# A nanobody interface on the catalytic subunit of molybdopterin synthase

The starting design was a 115-residue nanobody, set against the catalytic subunit of bacterial molybdopterin synthase through all three CDRs and part of its framework. How each sequence change affected binding was judged from computed structures, so neither the poses nor the outcomes were measured. Numbering runs sequentially along each chain rather than following an antibody scheme.

Target sequence: MKVRLVRGPIDVAEMRARALSPNDGAVSVFEGAVRAEGDPDPIVALEYSAYEEMAIREMEKIREEALGRFAASDVLLVHRLGRLEVGEVSVAVVVAAPHRDAAFAACRFAIDELKAKAPIWKKEIRRGGGGAWVEPVEGA

Starting nanobody: EVQLVESGGGLVQAGESLRLSCAASGSTSSIFAGGWYRQPPGKQREGVAAIADGREPVYAESVKGRFAISKANAKNTVYLQMNSLRPEDTAVYYCKVFIGGRFYWGQGTQVTVSS

This is the structural model for those sequences.
């Protein structure tokens, strides 16, 4: 499957291996990782929730558009749901293409569209145990 | 305890409009995400539209351009404006909201579109 929602760790190496074919000269990989931010009460974890069926449909549309707009051979999208600790990968995009321009452009397009359109959201969990559901920020 | 009250369904002619409402009570939190699903006669329940704070709304392809989802946090309510209705839009419509860190389902409201 080319687009997935998972509740365990994302296997980015497996994604990369599935995307590459002998005709591809480039692979572009984006990984979004949970980072510690905030002061004085920094984030220690994120919890992701989604309208799962609709998120998959949006991710499939994004993949199809990326393939139609760019000279990419394959585009894989995986988002993790549930609780993630700082340092864990929440989202991965892998693009294989004959040439690097398409690999970069399709990868950037796919992650920007995913963050703008997929009905996936996160709750920040902080050292003090409190948390808030956070709207996605532009360019994050 | 969170309760959802769906309203606005009914019988209409093809080409007409309806507005569905899903109001949440029993929570001190605002609705963070709202969604609508529908179950056509003899078919599986399917996602129609969803909106979450800070995200663009999403729609099933069959309703895109005709339906509009919105959320009014002050009224703790999610809406579905359904324009240019077709007989194939006939279904029981269910809201599904994310509030207070959990999902809740509404009881469903019937929409029937006659040709």
């Amino acid at each position: 499957m080319k687009v997935r929602l998972v509740r365990g760790p994302i296997d980015v190496a497996e994604m990369r291996a599935r995307a590459l074919s002998p005709n591809d000269g480039a692979v572009s990989v984006f990984e979004g990782a949970v980072r510690a931010e905030g002061d004085p009460d920094p984030i220690v974890a994120l919890e992701y929730s989604a309208y799962e069926e609709m998120a998959i449909r949006e991710m499939e549309k994004i993949r199809e558009e990326a393939l139609g707009r760019f000279a990419a051979s394959d585009v894989l999208l995986v988002h993790r749901l549930g609780r993630l600790e700082v340092g864990e990968v929440s989202v991965a995009v892998v693009v294989a293409a004959p040439h690097r321009d398409a690999a970069f452009a399709a990868c950037r397009f796919a992650i920007d569209e995913l963050k703008a359109k997929a009905p996936i959201w996160k709750k920040e969990i902080r050292r003090g145990g409190g948390g808030a559901w956070v709207e996605p920020v532009e360019g994050a | 305890e969170v309760q959802l009250v769906e309203s606005g369904g009914g019988l209409v002619q093809a080409g007409e409009s309806l507005r569905l409402s899903c109001a949440a009570s029993g929570s001190t939190s605002s609705i963070f995400a709202g969604g609508w699903y529908r179950q056509p006669p003899g078919k599986q329940r399917e996602g129609v539209a969803a909106i979450a704070d800070g995200r663009e709304p999403v729609y099933a392809e069959s309703v895109k351009g005709r339906f509009a989802i919105s959320k009014a946090n002050a009224k703790n309510t999610v809406y579905l404006q359904m324009n240019s209705l077709r007989p194939e839009d006939t279904a029981v419509y269910y809201c599904k909201v994310f509030i207070g860190g959990r999902f809740y389902w509404g009881q469903g409201t019937q929409v029937t579109v006659s040709s």

The backbone of nanobody residues 33 to 35 hydrogen-bonded to the target's Y51, while the nanobody's F32, F98 and F103 lay against the target's W121. CDR2 reached the target's 114 to 120 segment, and framework E61 formed a salt bridge with target K61. Each round mutated the running best, initially this design.

## CDR1 and CDR2 against the target

Round 1 tested G34L, at a CDR1 glycine whose backbone bonded to target Y51. The modelled interface deteriorated. Leucine kept that bond, but the backbone bond between nanobody E56 and target A116 disappeared, suggesting that the added bulk shifted the fit.

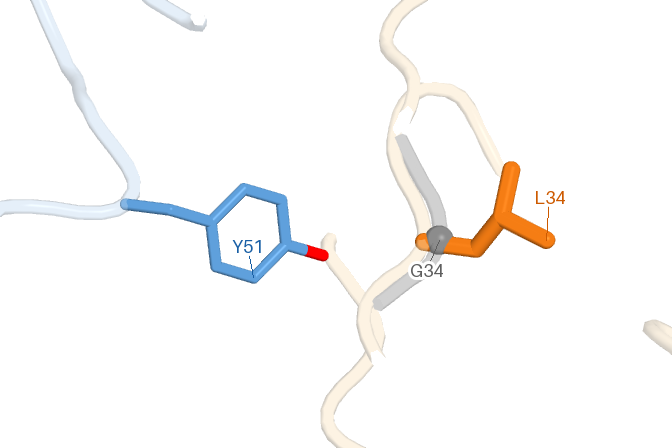
G34L beside target Y51, with the old side chain gray, the new one orange and the target blue. Each close-up shows one of several predicted models, with close polar atoms joined by dashes; the text goes by what most predictions agree on, which may be fewer bonds.

Round 2 combined G35E, A52M and R55F. G35 had bonded to target Y51, A52 had rested on target W121, and R55 had hydrogen-bonded to the target backbone at L114, K115, A118 and I120. The trio was expected to reduce affinity sharply. No reliable pose emerged, and the blame could not be divided.

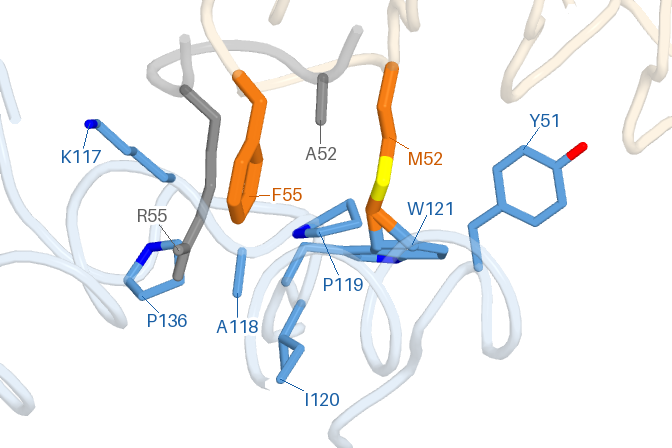
R55F and A52M near target A118, P119, I120 and W121.

Round 3 changed that same backbone-binding arginine alone, with R55Y. The modelled interface deteriorated greatly. Tyrosine lay against target I120 and W121 but bonded only to I120, and nanobody E56 lost its bond to target A116. A single hydroxyl probably could not replace arginine's several hydrogen-bond donors.

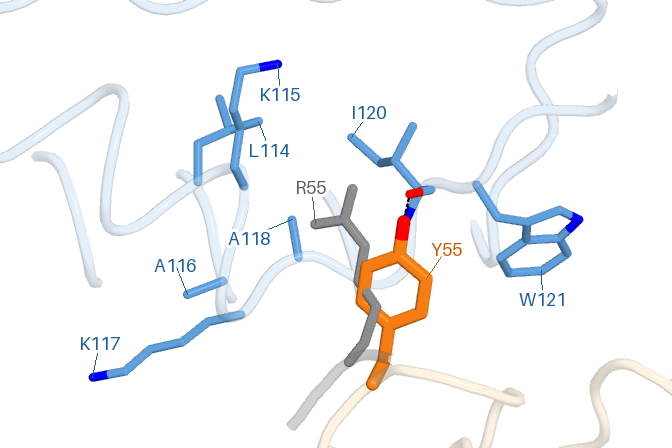
R55Y near target L114, K115, A118, I120 and W121.

Round 4 introduced G35K by itself, where glycine's backbone had bonded to target Y51. It was expected to hurt badly, and the nanobody had no dependable placement. There was probably too little room for a long, charged side chain.

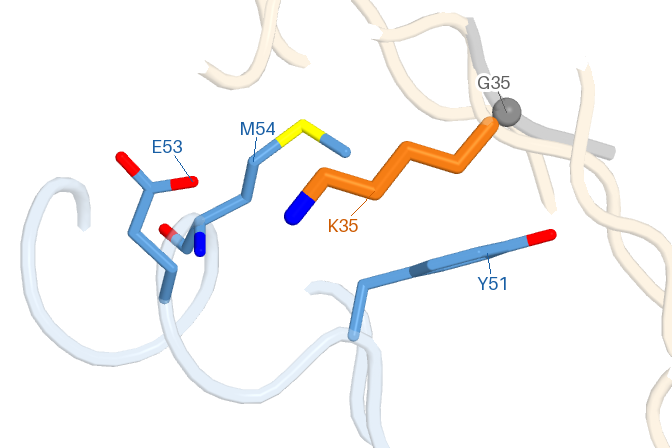
G35K laid onto the earlier pose, with target Y51, E53 and M54.

## CDR2 and its surroundings

Round 5 brought together D53S, E56K and R102E. D53 had grazed target E135 and P136, E56 had bonded to target A116 and lain against K117, and R102 had no steady partner. The modelled interface improved, and this became the running best. S53 settled against target E135, although K56 only brushed A116 and nanobody R55 lost its bond to L114 and its packing against K115. Removing an acid near E135 may have eased repulsion, but no mutation was tested separately.

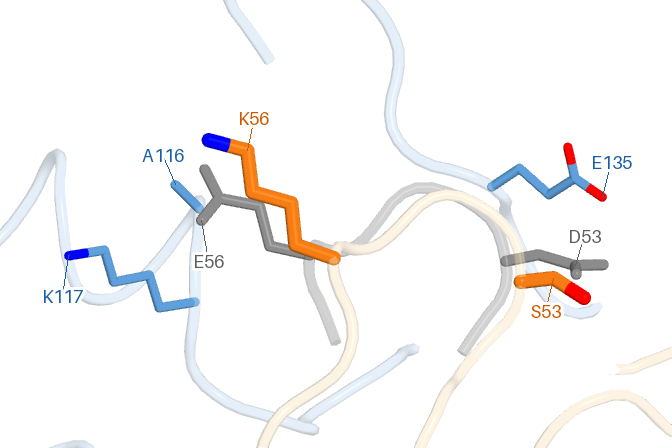
D53S and E56K with target A116, K117 and E135.

Round 6 applied G35K, S53Q and Y59R, at residues that had contacted target Y51, E135 and K61 respectively. A large loss of affinity was predicted, with no credible pose. G35K had done as much alone, so little could be learned about its companions.

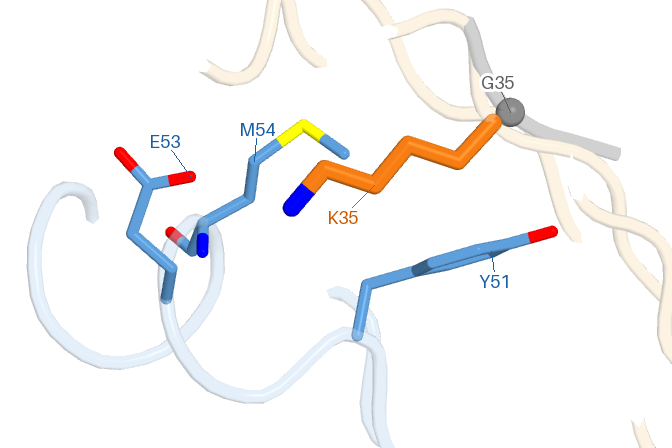
G35K superimposed on the earlier pose, near target Y51, E53 and M54.

In round 7, G54E replaced a glycine that lightly touched target E135 and P136. The modelled interface was essentially unchanged, and the running best stood. The glutamate found no lasting partner and perhaps pointed into solvent.

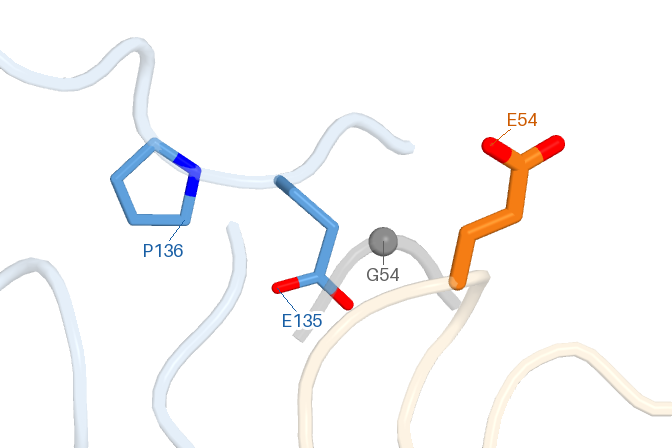
G54E beside target E135 and P136.

Round 8 made R55V, G101Y and F103N. R55 had still bonded to target K115, A118 and I120, G101 had skimmed target W133, and F103 had lain against target Y51 and W121. The set was expected to hurt severely and gave no trustworthy pose. Losing both hydrogen-bond donors and an aromatic contact was a plausible cause.

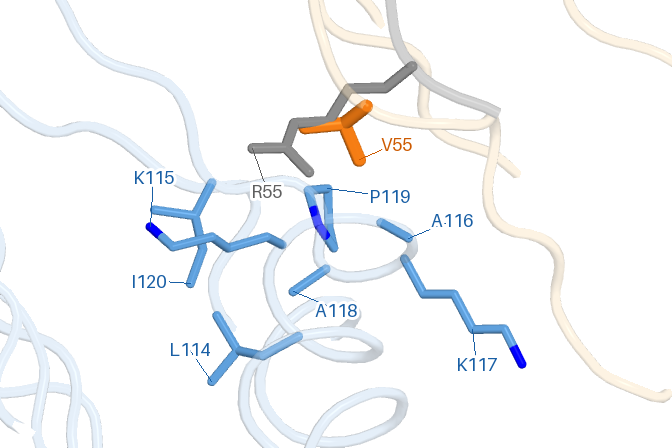
R55V beside the target segment from L114 to I120.

Round 9 joined A33S, S53I and R55L. A33 had contacted target Y51 and W121, S53 had touched target E135, and R55 had held its target backbone bonds. These mutations were expected to reduce affinity. S33 and I53 preserved their contacts, but L55 only rested on target P136, and nanobody Y59 lost its bond to target K61. Leucine's inability to form side-chain hydrogen bonds was a likely contributor.

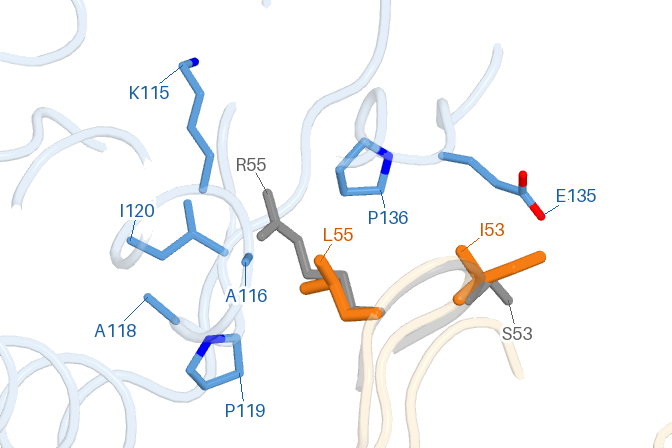
R55L and S53I with target K115, A118, I120, E135 and P136.

## The aromatic patch at target Y51, W121 and W133

Round 10 comprised A33L, G54Q and V97L. A33 had sat against target Y51 and W121, whereas G54 had only grazed target E135 and P136, and V97 target Y51. The modelled interface deteriorated markedly, leaving no reliable pose. Leucine at position 33 may have crowded the rings.

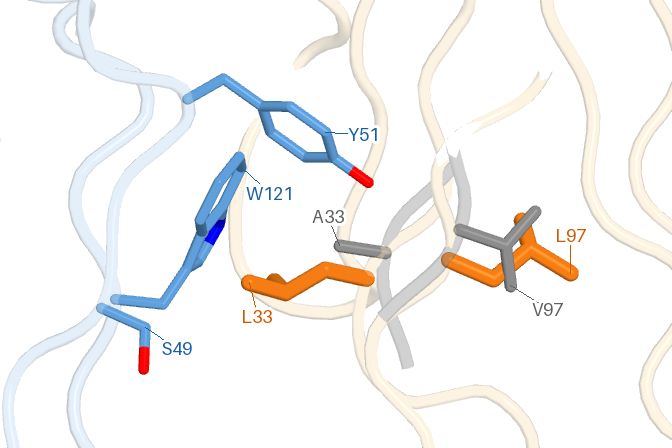
A33L and V97L near target S49, Y51 and W121.

In round 11 the mutations were G34D, V97R and F98L. G34 and V97 had bordered target Y51, and F98 had covered target S49, W121 and W133. Affinity was expected to fall steeply, and the complex could not be placed with confidence. New charges beside Y51 or the missing phenyl ring could each have contributed.

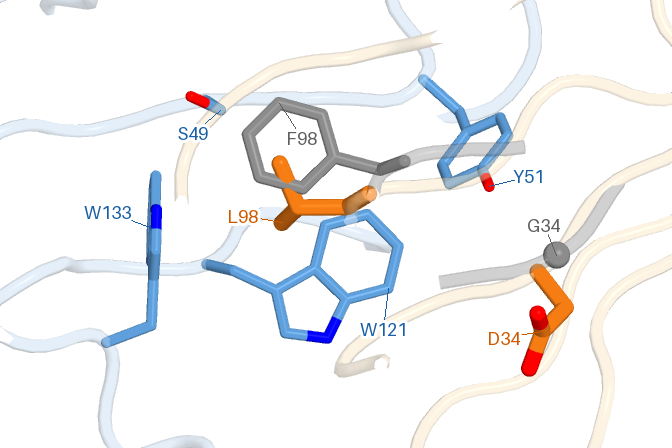
F98L and G34D with target S49, Y51, W121 and W133.

Round 12 tried F32L, G54Q and V97Y. F32 had nestled against target W121, W133 and V134, while the other two had made only the light contacts seen earlier. This combination was expected to hurt greatly, and its pose was unresolved. Weaker aromatic packing was one possible reason, and crowding at position 97 another.

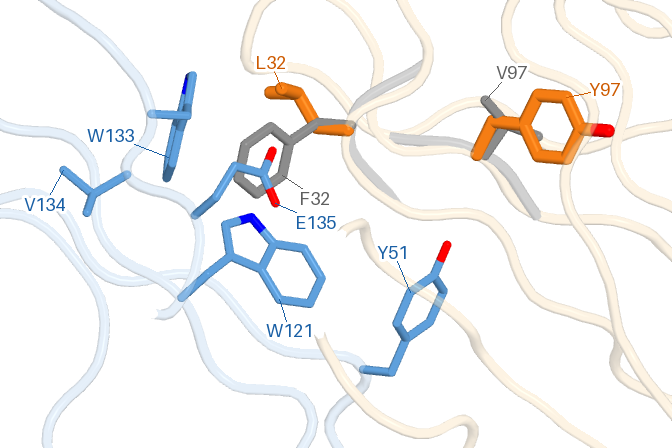
F32L and V97Y near target Y51, W121, W133 and V134.

## CDR2 between target P119 and P136

Round 13 made the single mutation A52I, where alanine had touched target W121. It was expected to enhance affinity and was carried forward. Isoleucine kept W121 and also reached target P119, although nanobody Y59 lost its bond to target K61. The branched side chain probably filled nonpolar space that alanine had left empty.

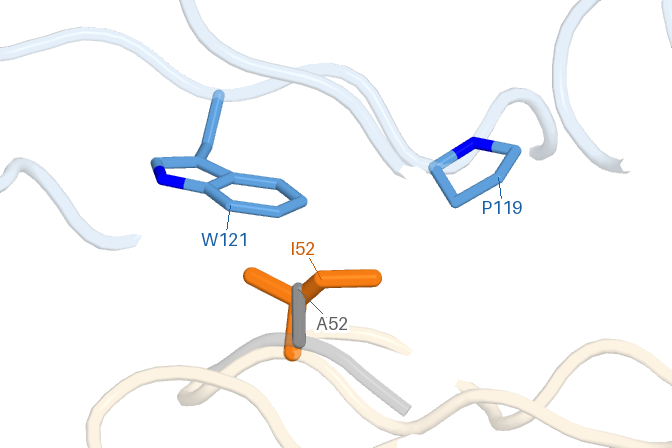
A52I against target P119 and W121.

Round 14 added S53G, G54I and P57I. S53 had rested on target E135, G54 had brushed target E135 and P136, and P57 had no stable contact. The modelled interface improved, giving a new running best.

G53 made only light contact and I57 still had no steady partner, but I54 lay against target E135 and bonded to it through its own backbone. Nanobody I52 reached target P136. Nanobody R55 gave up its backbone bonds, while K56 now bonded to the target backbone at K115 and A118. Moving the glycine and removing the proline may have let the loop reseat, though no single mutation could be credited.

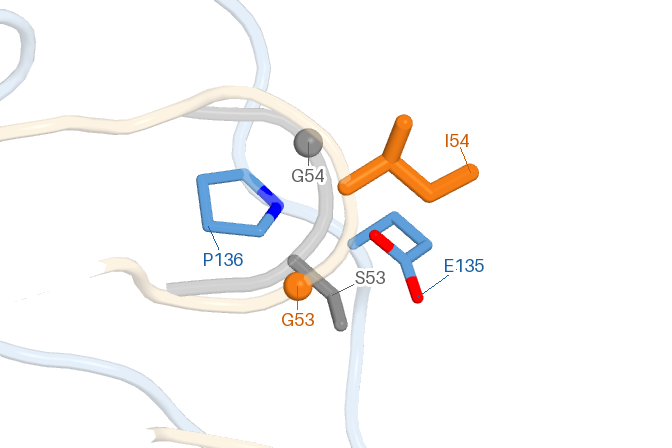
S53G and G54I beside target E135 and P136.

## CDR1 around target Y51, with neighbouring CDR2 sites

Round 15 tested F32Y, G34R and G35R. F32 had lain on target W121, W133 and V134, and both glycines had bonded to target Y51. The modelled interface deteriorated drastically, without a convincing pose. Two arginines probably overfilled the space beside Y51, obscuring any effect of F32Y.

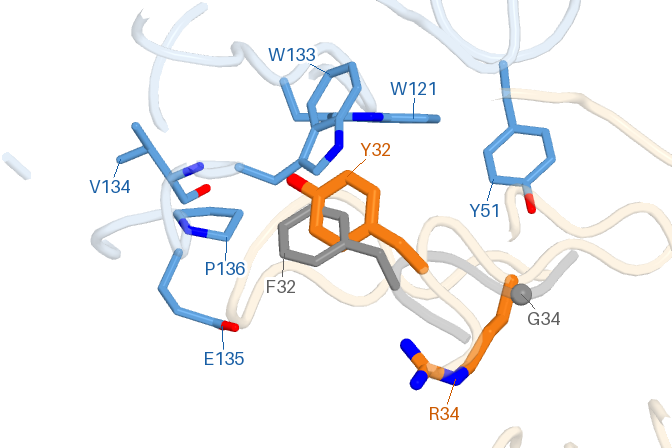
F32Y and G34R laid onto the earlier pose, with target Y51, W121, W133 and V134.

Round 16 combined A33I, G35F and R55K. A33 and G35 had bonded to target Y51, while R55 by now only skimmed target P136 and E138. The mutations were expected to hurt considerably, and no firm pose was found. Bulk in CDR1 seemed a likelier cause than the conservative change at position 55.

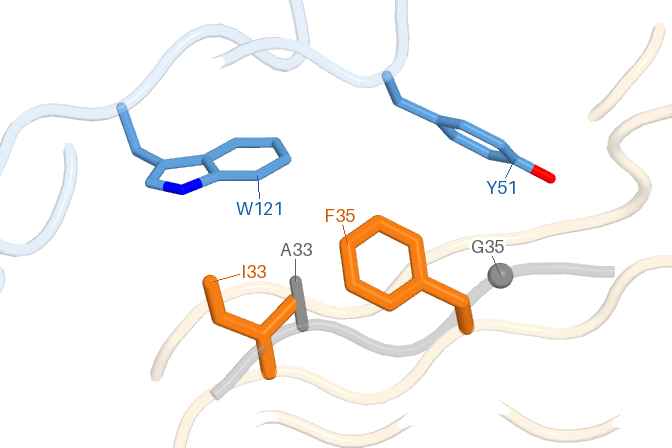
A33I and G35F near target Y51 and W121.

Round 17 introduced A33V, G35W and K56Y, altering the same two neighbours of target Y51 and the lysine bonded to target K115 and A118. Predicted affinity dropped sharply, and the placement was again uncertain. Crowding at Y51 and loss of the lysine's bonds were both possible explanations.

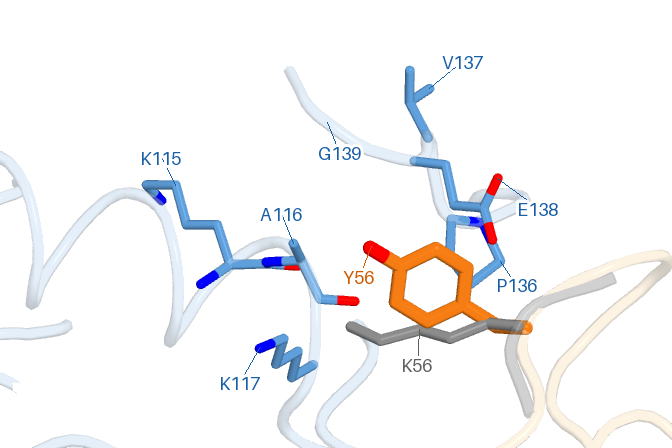
K56Y placed on the earlier pose, near target K115, A116, K117 and P136.

Round 18 made G35A, I54M and Y59F. G35 had bonded to target Y51, I54 had held target E135, and Y59 had grazed target R57 and E58. The modelled interface stayed about level, so the running best was retained. A35 kept its bond and added packing against Y51, while nanobody M54 and F59 reproduced the earlier contacts. A methyl group evidently fitted at position 35.

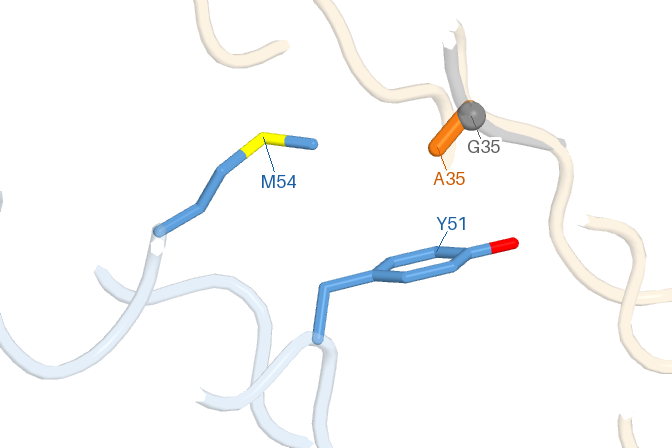
G35A beside target Y51 and M54.

## The interface as a whole

The best design came from round 14 and carried A52I, D53G, G54I, E56K, P57I and R102E relative to the start. Its interface was confidently modelled and greatly improved.

Final nanobody: EVQLVESGGGLVQAGESLRLSCAASGSTSSIFAGGWYRQPPGKQREGVAAIIGIRKIVYAESVKGRFAISKANAKNTVYLQMNSLRPEDTAVYYCKVFIGGEFYWGQGTQVTVSS

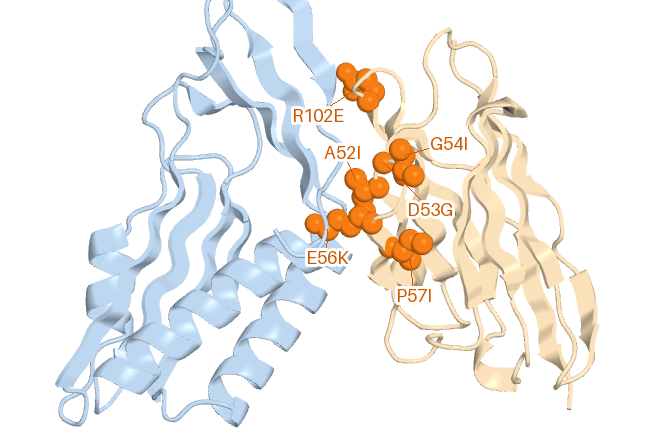
The final complex, with the target pale blue, the nanobody pale orange and the changed side chains as orange spheres.

The predictions favored small residues at nanobody positions 33 to 35, whose backbone bonded to target Y51. Position 35 accepted glycine or alanine, but every variant with a larger residue there fared far worse. Phenylalanines at 32, 98 and 103 covered the target's aromatic patch and appeared worth keeping, although none was replaced alone.

In CDR2, the predictions favored isoleucine at 52 against target P119 and W121, and a long cationic donor facing the target backbone at K115 and A118, supplied first by R55 and later by K56. Glycine at 53 with isoleucine or methionine at 54 suited the surface at target E135. The changes to avoid were bulk or charge beside target Y51, and removal of the backbone-binding donor without a replacement.